The target was an IraD/Gp25-like domain-containing protein from Lachnospiraceae.

Target sequence: MAVVFVGFDYMNEEIVAEIKRNVTALLETPEGSCPGDRAYGISFDFVDMPINVAKNLAALSVIDKLEVYEPRVELKEITTETDLESGHLKNIYLIGPNKDYEETEADEE

Starting minibinder sequence: PRRLSEAVRQIMFRALRDNQQVIDELAEALANSGDGGERAELARRLEYHRELREPMTAFVRDKLARQ

Computed backbone of the complex, before any changes:
């Protein structure tokens, strides 16, 4: 799983670094491997599947986990590229700011 | 309260649509297969993707309902 961060130019560099570290750790951690929080991380049960199937299942997991563990960001898009080193296809997950996180002007709901 | 962006909504619906497309393609391949070994693998993959429909649909429905 490869991740690209987009659209953070307006944010404080230290906050962006924190966000990138949190997201990277979350998405690189196998779900169930964290002793203090077994829900932390991403399930990798789909890694042996066709790339379009793996893409879709991973996307749903990423959406679910970002909402819980790093709500300041959201999944923006998924692209598929050839990994030049291996020659295999890989999915690239574009992560950007969650515009609704800090813009809740009134919690009227 | 968290509102789902249009980008996230499109990704979730695309996931549902793409899974159905794989089901349709596997069913067609199975209908045209004559090889016993190949048929068993196609049937296994078809059943796997059919079994995914309910949990994927439930996931999408639950995310939409939380708003």
């Amino acid at each position: 799983m490869a991740v690209v961060f987009v659209g953070f130019d307006y944010m404080n560099e230290e906050i962006v670094a924190e966000i990138k570290r949190n997201v990277t750790a979350l998405l690189e951690t196998p779900e169930g491997s964290c002793p203090g929080d077994r829900a932390y991380g991403i399930s990798f049960d789909f890694v042996d599947m066709p790339i379009n199937v793996a893409k879709n299942l991973a996307a749903l997991s990423v959406i679910d986990k970002l909402e819980v563990y790093e709500p300041r960001v959201e999944l923006k898009e998924i692209t598929t590229e050839t990994d030049l080193e291996s020659g295999h296809l890989k999915n690239i997950y574009l992560i950007g700011p969650n515009k609704d996180y800090e813009e809740t002007e009134a919690d009227e709901e | 309260p968290r509102r789902l962006s249009e980008a996230v909504r499109q990704i979730m619906f695309r996931a549902l649509r793409d899974n159905q497309q794989v089901i349709d393609e596997l069913a067609e391949a199975l209908a045209n297969s004559g090889d016993g070994g190949e048929r068993a693998e196609l049937a296994r993959r078809l059943e796997y993707h059919r079994e995914l429909r309910e949990p994927m649909t439930a996931f999408v429905r639950d995310k939409l309902a939380r708003q």

Nothing was measured; all structures and effects on binding were computed.

## Mutant 1

Swapping I to V at position 11 and K to R at position 63 in the binder was expected to lower affinity sharply relative to the starting design. I11, in the first helix, had rested against target I63 and L75, while K63, in the second, had formed salt bridges with target D64 and E67. Valine removed one carbon and arginine kept the charge, yet the mutant could not be placed reliably on the target. Neither swap could be blamed alone, and the starting design remained the current lead.

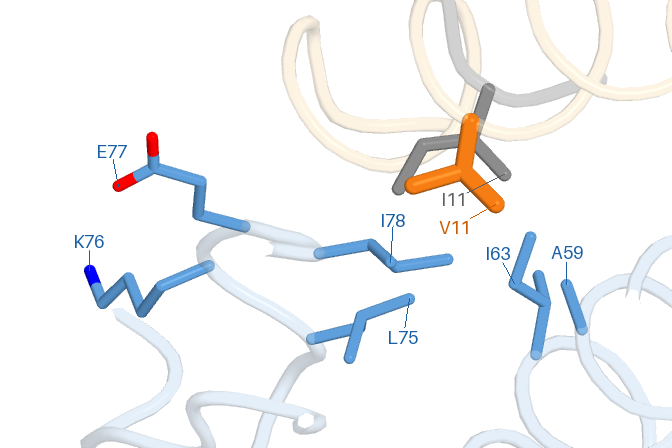
I to V at position 11, with the old side chain in gray, the new in orange and target residues, including I63 and L75, in blue. Throughout, dashed lines are the polar contacts of just the one model drawn; a bond that most other predictions lack is treated as absent in the text.

## Mutant 2

For binding to the target, D to R at position 18 was predicted to be detrimental. D18, in the first helix, had made a hydrogen bond to target N56. Arginine is longer and cannot accept a hydrogen bond as a carboxylate does, so it may have been a poor partner for that amide, although no dependable bound structure emerged to show this.

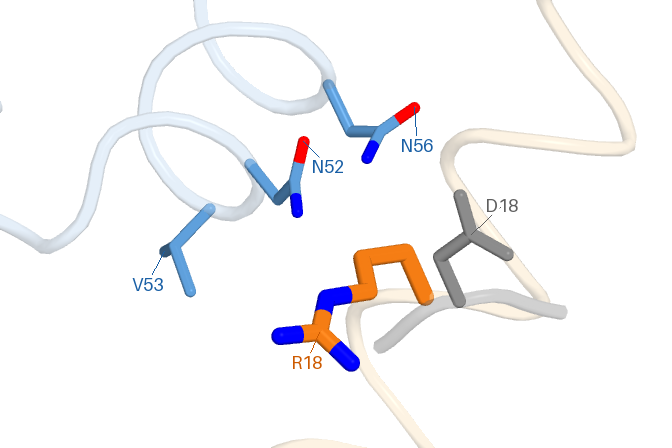
D to R at position 18, near target N52, V53 and N56.

## Mutant 3

A triple swap in the binder (R to F at position 2, K to G at position 63 and R to Q at position 66) greatly weakened predicted binding. R2 had made no consistent contact and R66 had only grazed target E67, whereas K63 had paired with both D64 and E67. The mutant's placement was uncertain. Removing two positive charges beside this acidic patch was a plausible cause, and glycine may also have loosened the helix.

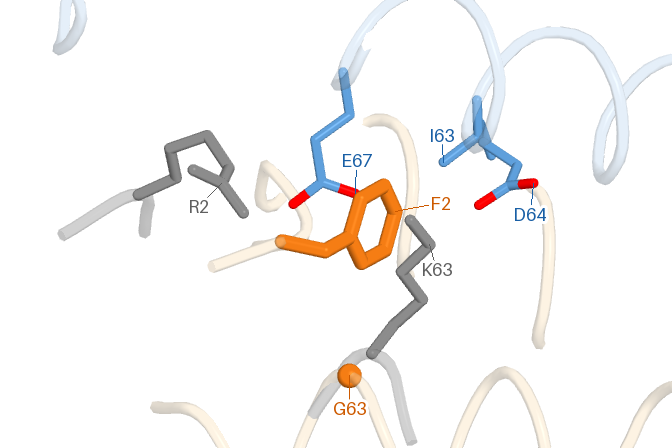
R to F at position 2 and K to G at position 63, overlaid on the earlier design's pose, with target I63, D64 and E67.

## Mutant 4

Against the current lead, the mutant with P to S at position 1 and Q to R at position 10 won on predicted affinity. Position 1 had no lasting contact before or after. Q10 had none either, but R10 reached from the first helix to form a salt bridge with target E77 and a hydrogen bond to the backbone of target K76. These links to a target strand probably explained the gain, though the swaps were not tested separately. Both were carried forward.

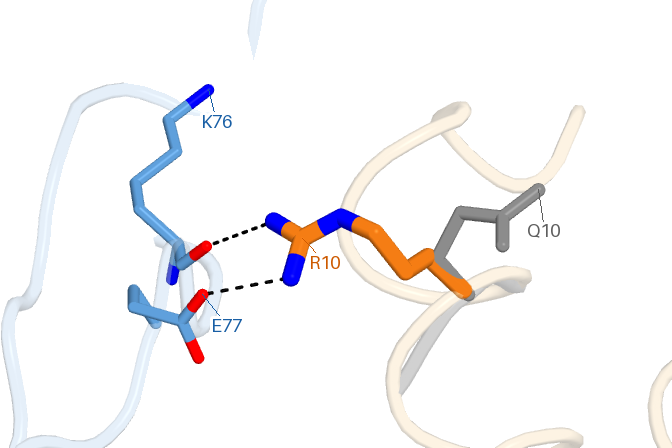
Q to R at position 10, beside target K76 and E77.

## Mutant 5

Modelled binding to the target was impaired by swapping F to Q at position 59. F59, in the second helix, had lain against target L60 and D64. Glutamine still touched both and added hydrogen bonds to D64 and the L60 backbone. The new polar bonds apparently did not make up for losing a broad aromatic surface over the leucine, and F59 was retained.

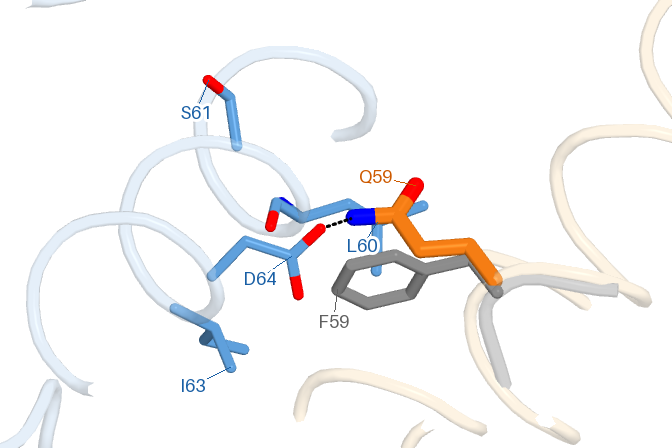
F to Q at position 59, with target L60, S61, I63 and D64.

## Mutant 6

Swapping R to Y at position 3, R to K at position 10 and L to A at position 52 was expected to lower affinity. The backbone of R3 had hydrogen-bonded to target D100, which Y3 only brushed. K10 kept the positive charge but lost both the salt bridge to target E77 and the bond to the K76 backbone, suggesting that arginine's reach and shape mattered. A52 lost leucine's contact with target L57, which binder M56 picked up. Any of these losses could have contributed, and none of the swaps was kept.

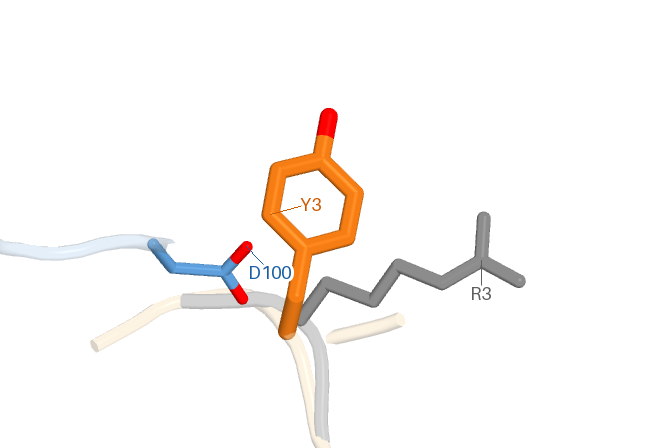
R to Y at position 3, near target D100.

## Mutant 7

For predicted binding, the combination of R to Q at position 2, S to N at position 5 and F to K at position 59 was highly detrimental. In the binder's opening loop, R2 had lightly touched target P71, N98, D100 and Y101, and S5 had hydrogen-bonded to target E74. No reliable complex was obtained. Replacing the ring beside target L60 with a charged side chain may have been costly, as may disturbing the serine's bond.

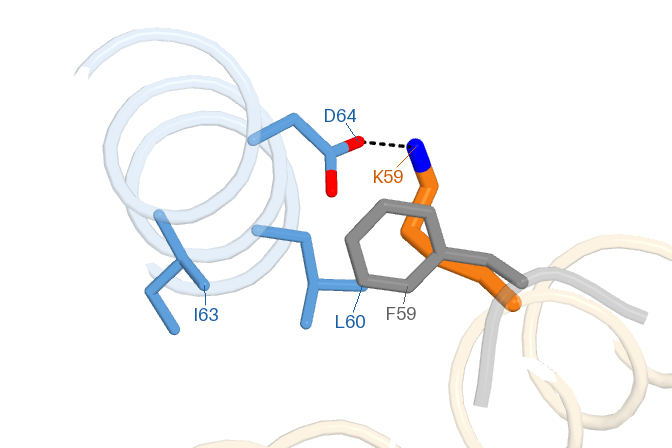
F to K at position 59, with target L60, I63 and D64.

## Mutant 8

A single swap in the binder's first helix, A to L at position 15, greatly weakened computed binding. The alanine had fitted against target N56 and L60, and the leucine mutant found no well-defined position on the target. The likeliest reading was that this site had room for a methyl group but not for a larger, branched side chain.

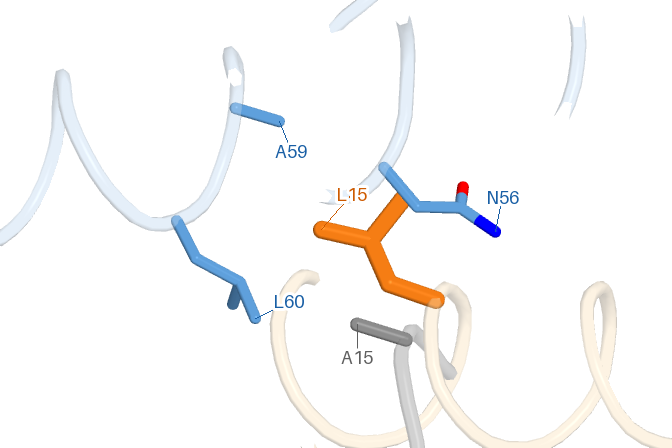
A to L at position 15, with target N56, A59 and L60.

## Mutant 9

Against the current lead, the mutant with Q to E at position 21, Y to F at position 48 and T to V at position 57 won on predicted affinity by a wide margin. Positions 21 and 57 had no persistent target contact in either form, and F48 sat against target M49 as tyrosine had. Binder M56 gained contact with target L57, while binder V8, H49 and L52 lost their packing against target E74, V53 and L57, respectively.

These contacts did not explain so large a gain. Dropping the hydroxyl may have suited the nonpolar methionine, and the other swaps may have acted through the binder's own fold. All three were carried forward.

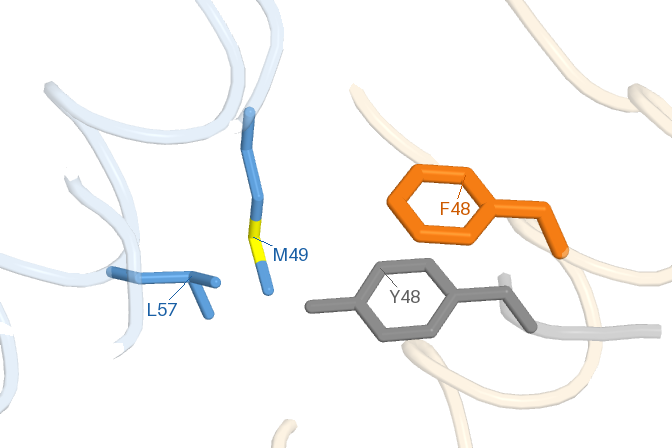
Y to F at position 48, with target M49 and L57.

## Mutant 10

Swapping V to F at position 8 in the binder was expected to lower affinity severely. V8, in the first helix, had nestled against target I63. With phenylalanine there, the binding arrangement became uncertain. Since both side chains are hydrophobic, the ring was probably too bulky for the space, and valine stayed.

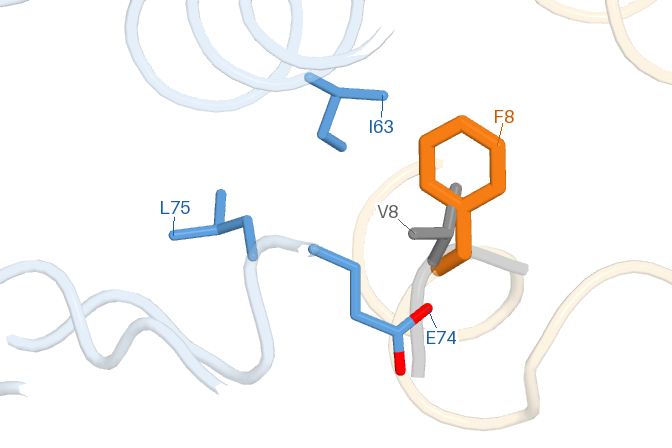
V to F at position 8, with target I63, E74 and L75.

## Mutant 11

For binding to the target, D to R at position 62 was predicted to be beneficial. D62, in the second helix, had made no stable contact, whereas R62 formed a salt bridge with target D64. Binder R66 also gained a salt bridge with target E67, and F59 reached target I63, although M12 and K63 lost their packing against target L60 and D64, respectively. Reversing the charge likely turned repulsion from the acidic patch into attraction. This mutant became the current lead.

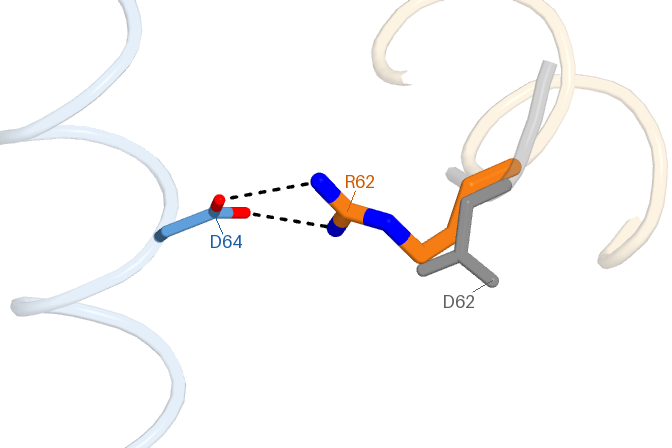
D to R at position 62, beside target D64.

## Mutant 12

With A to G at position 15 and F to V at position 59, modelled binding was strongly impaired. A15 had sat against target N56 and L60, but glycine only skimmed N56. F59 had covered target L60, I63 and D64, but valine reached only L60. Both swaps thus appeared to leave gaps along the target helix, and renewed contacts from binder M12 and M56 to L60, and from K63 to D64, did not compensate.

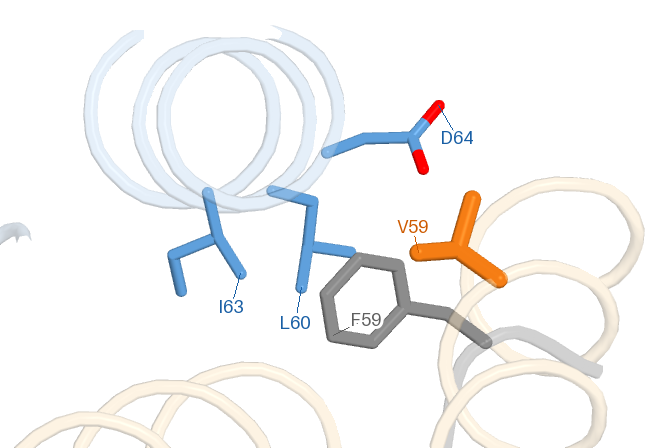
F to V at position 59, with target L60, I63 and D64.

## Mutant 13

Swapping R to K at position 2 and R to Y at position 3 was expected to leave affinity essentially intact. R2 had leaned on target P71 and hydrogen-bonded to its backbone, and K2 did neither. R3 had lain against target D100, which Y3 scarcely reached. These loop contacts therefore seemed to contribute little. With no clear gain, the current lead was unchanged.

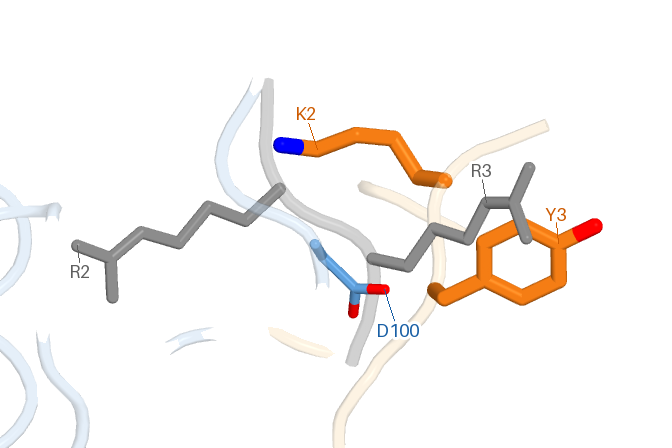
R to K at position 2 and R to Y at position 3, with target D100 and the old binder overlaid on the new pose.

## Mutant 14

For computed binding, R to Y at position 10 together with K to Y at position 63 was severely detrimental. R10 had engaged target E77 and the K76 backbone, and K63 had bridged target D64 and E67. The mutant yielded no trustworthy bound structure. Uncharged tyrosine cannot form those salt bridges, so the swaps probably removed an electrostatic anchor from each helix, though their separate costs were unknown.

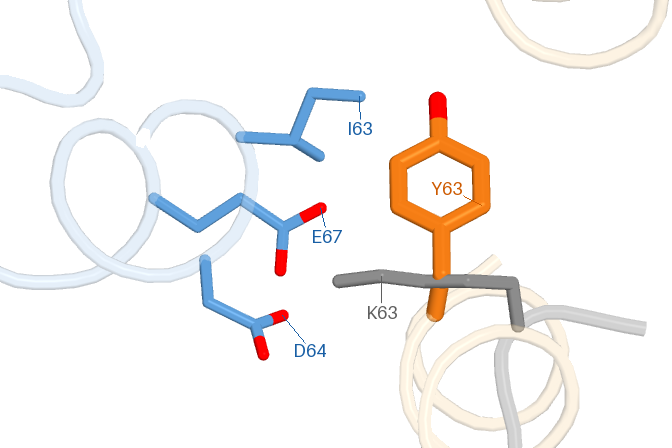
K to Y at position 63, overlaid on the earlier design's pose, with target I63, D64 and E67.

## Mutant 15

An aromatic swap in the binder's second helix, L to F at position 52, weakened predicted binding. L52 had made only glancing contact with target M49, V53 and L57. F52 pressed against M49 and L57, and binder M56 gained contact with target L60. The added contacts did not account for the loss; accommodating the ring may have strained the fit elsewhere.

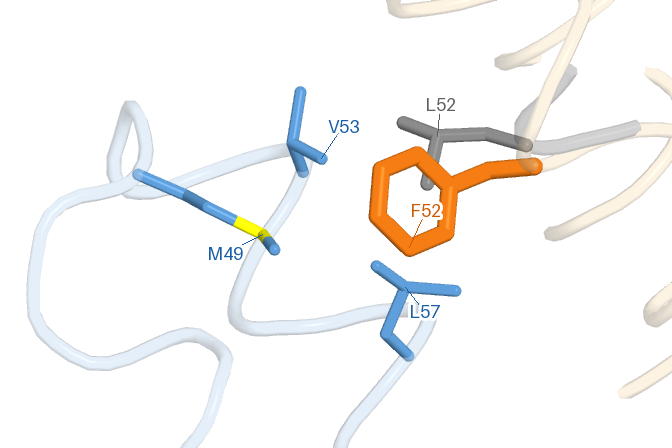
L to F at position 52, with target M49, V53 and L57.

## Mutant 16

Predicted binding was greatly impaired by R to Y at position 2 combined with A to S at position 15. Y2 lost arginine's contacts with target P71, and neighbouring R3 no longer rested on target D100. S15 stayed against target N56 and added a hydrogen bond to it, but lost contact with target L60. Since mutant 13 had tolerated similar losses in the loop, the polar serine was the likelier cause, although it was not tested alone.

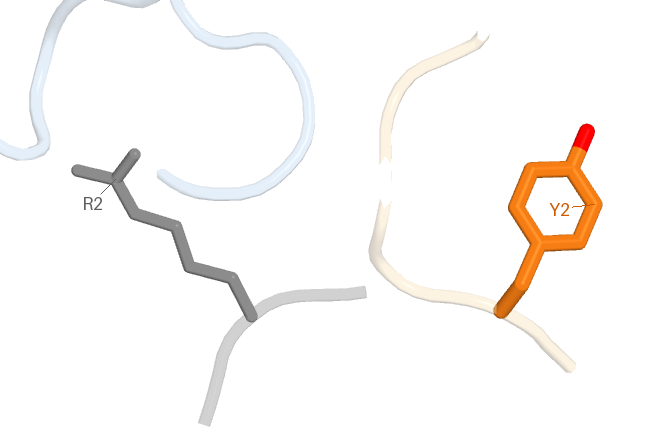
R to Y at position 2, with the old binder overlaid on the new pose and no target residue near enough to draw.

## Final design and target preferences

The best design was mutant 11, predicted to bind far better than the start. It carried P to S at position 1, Q to R at position 10, Q to E at position 21, Y to F at position 48, T to V at position 57 and D to R at position 62, and its interface was modelled with confidence.

Final sequence: SRRLSEAVRRIMFRALRDNQEVIDELAEALANSGDGGERAELARRLEFHRELREPMVAFVRRKLARQ

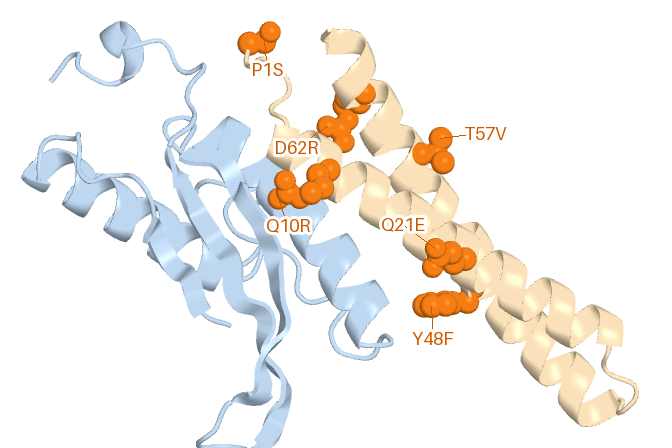
The whole final complex, with the target in pale blue, the binder in pale orange and side chains that differ from the start as orange spheres.

The predictions favored a closely fitted nonpolar centre. In the binder's first helix, this meant V8 against target I63, I11 against I63 and L75, and a small A15 against N56 and L60. In the second, it meant F48 against target M49, M56 against L57, and an aromatic F59 across L60, I63 and D64.

Around that centre, they favored positive side chains facing two acidic sites: binder R10 and R14 at target E77, and binder R62, K63 and R66 at target D64 and E67. Short polar side chains at binder S5 and D18 supplied hydrogen bonds to target E74 and N56, while the loop contacts of R2 and R3 appeared dispensable.

The predictions disfavored added bulk at binder positions 8, 15 and 52, arginine at 18 and glutamine at 59. Combinations that replaced A15, F59, R10 or K63 also fared poorly, even when charge was conserved. Overall, they favored matching side-chain size and charge to each site over simply adding contacts.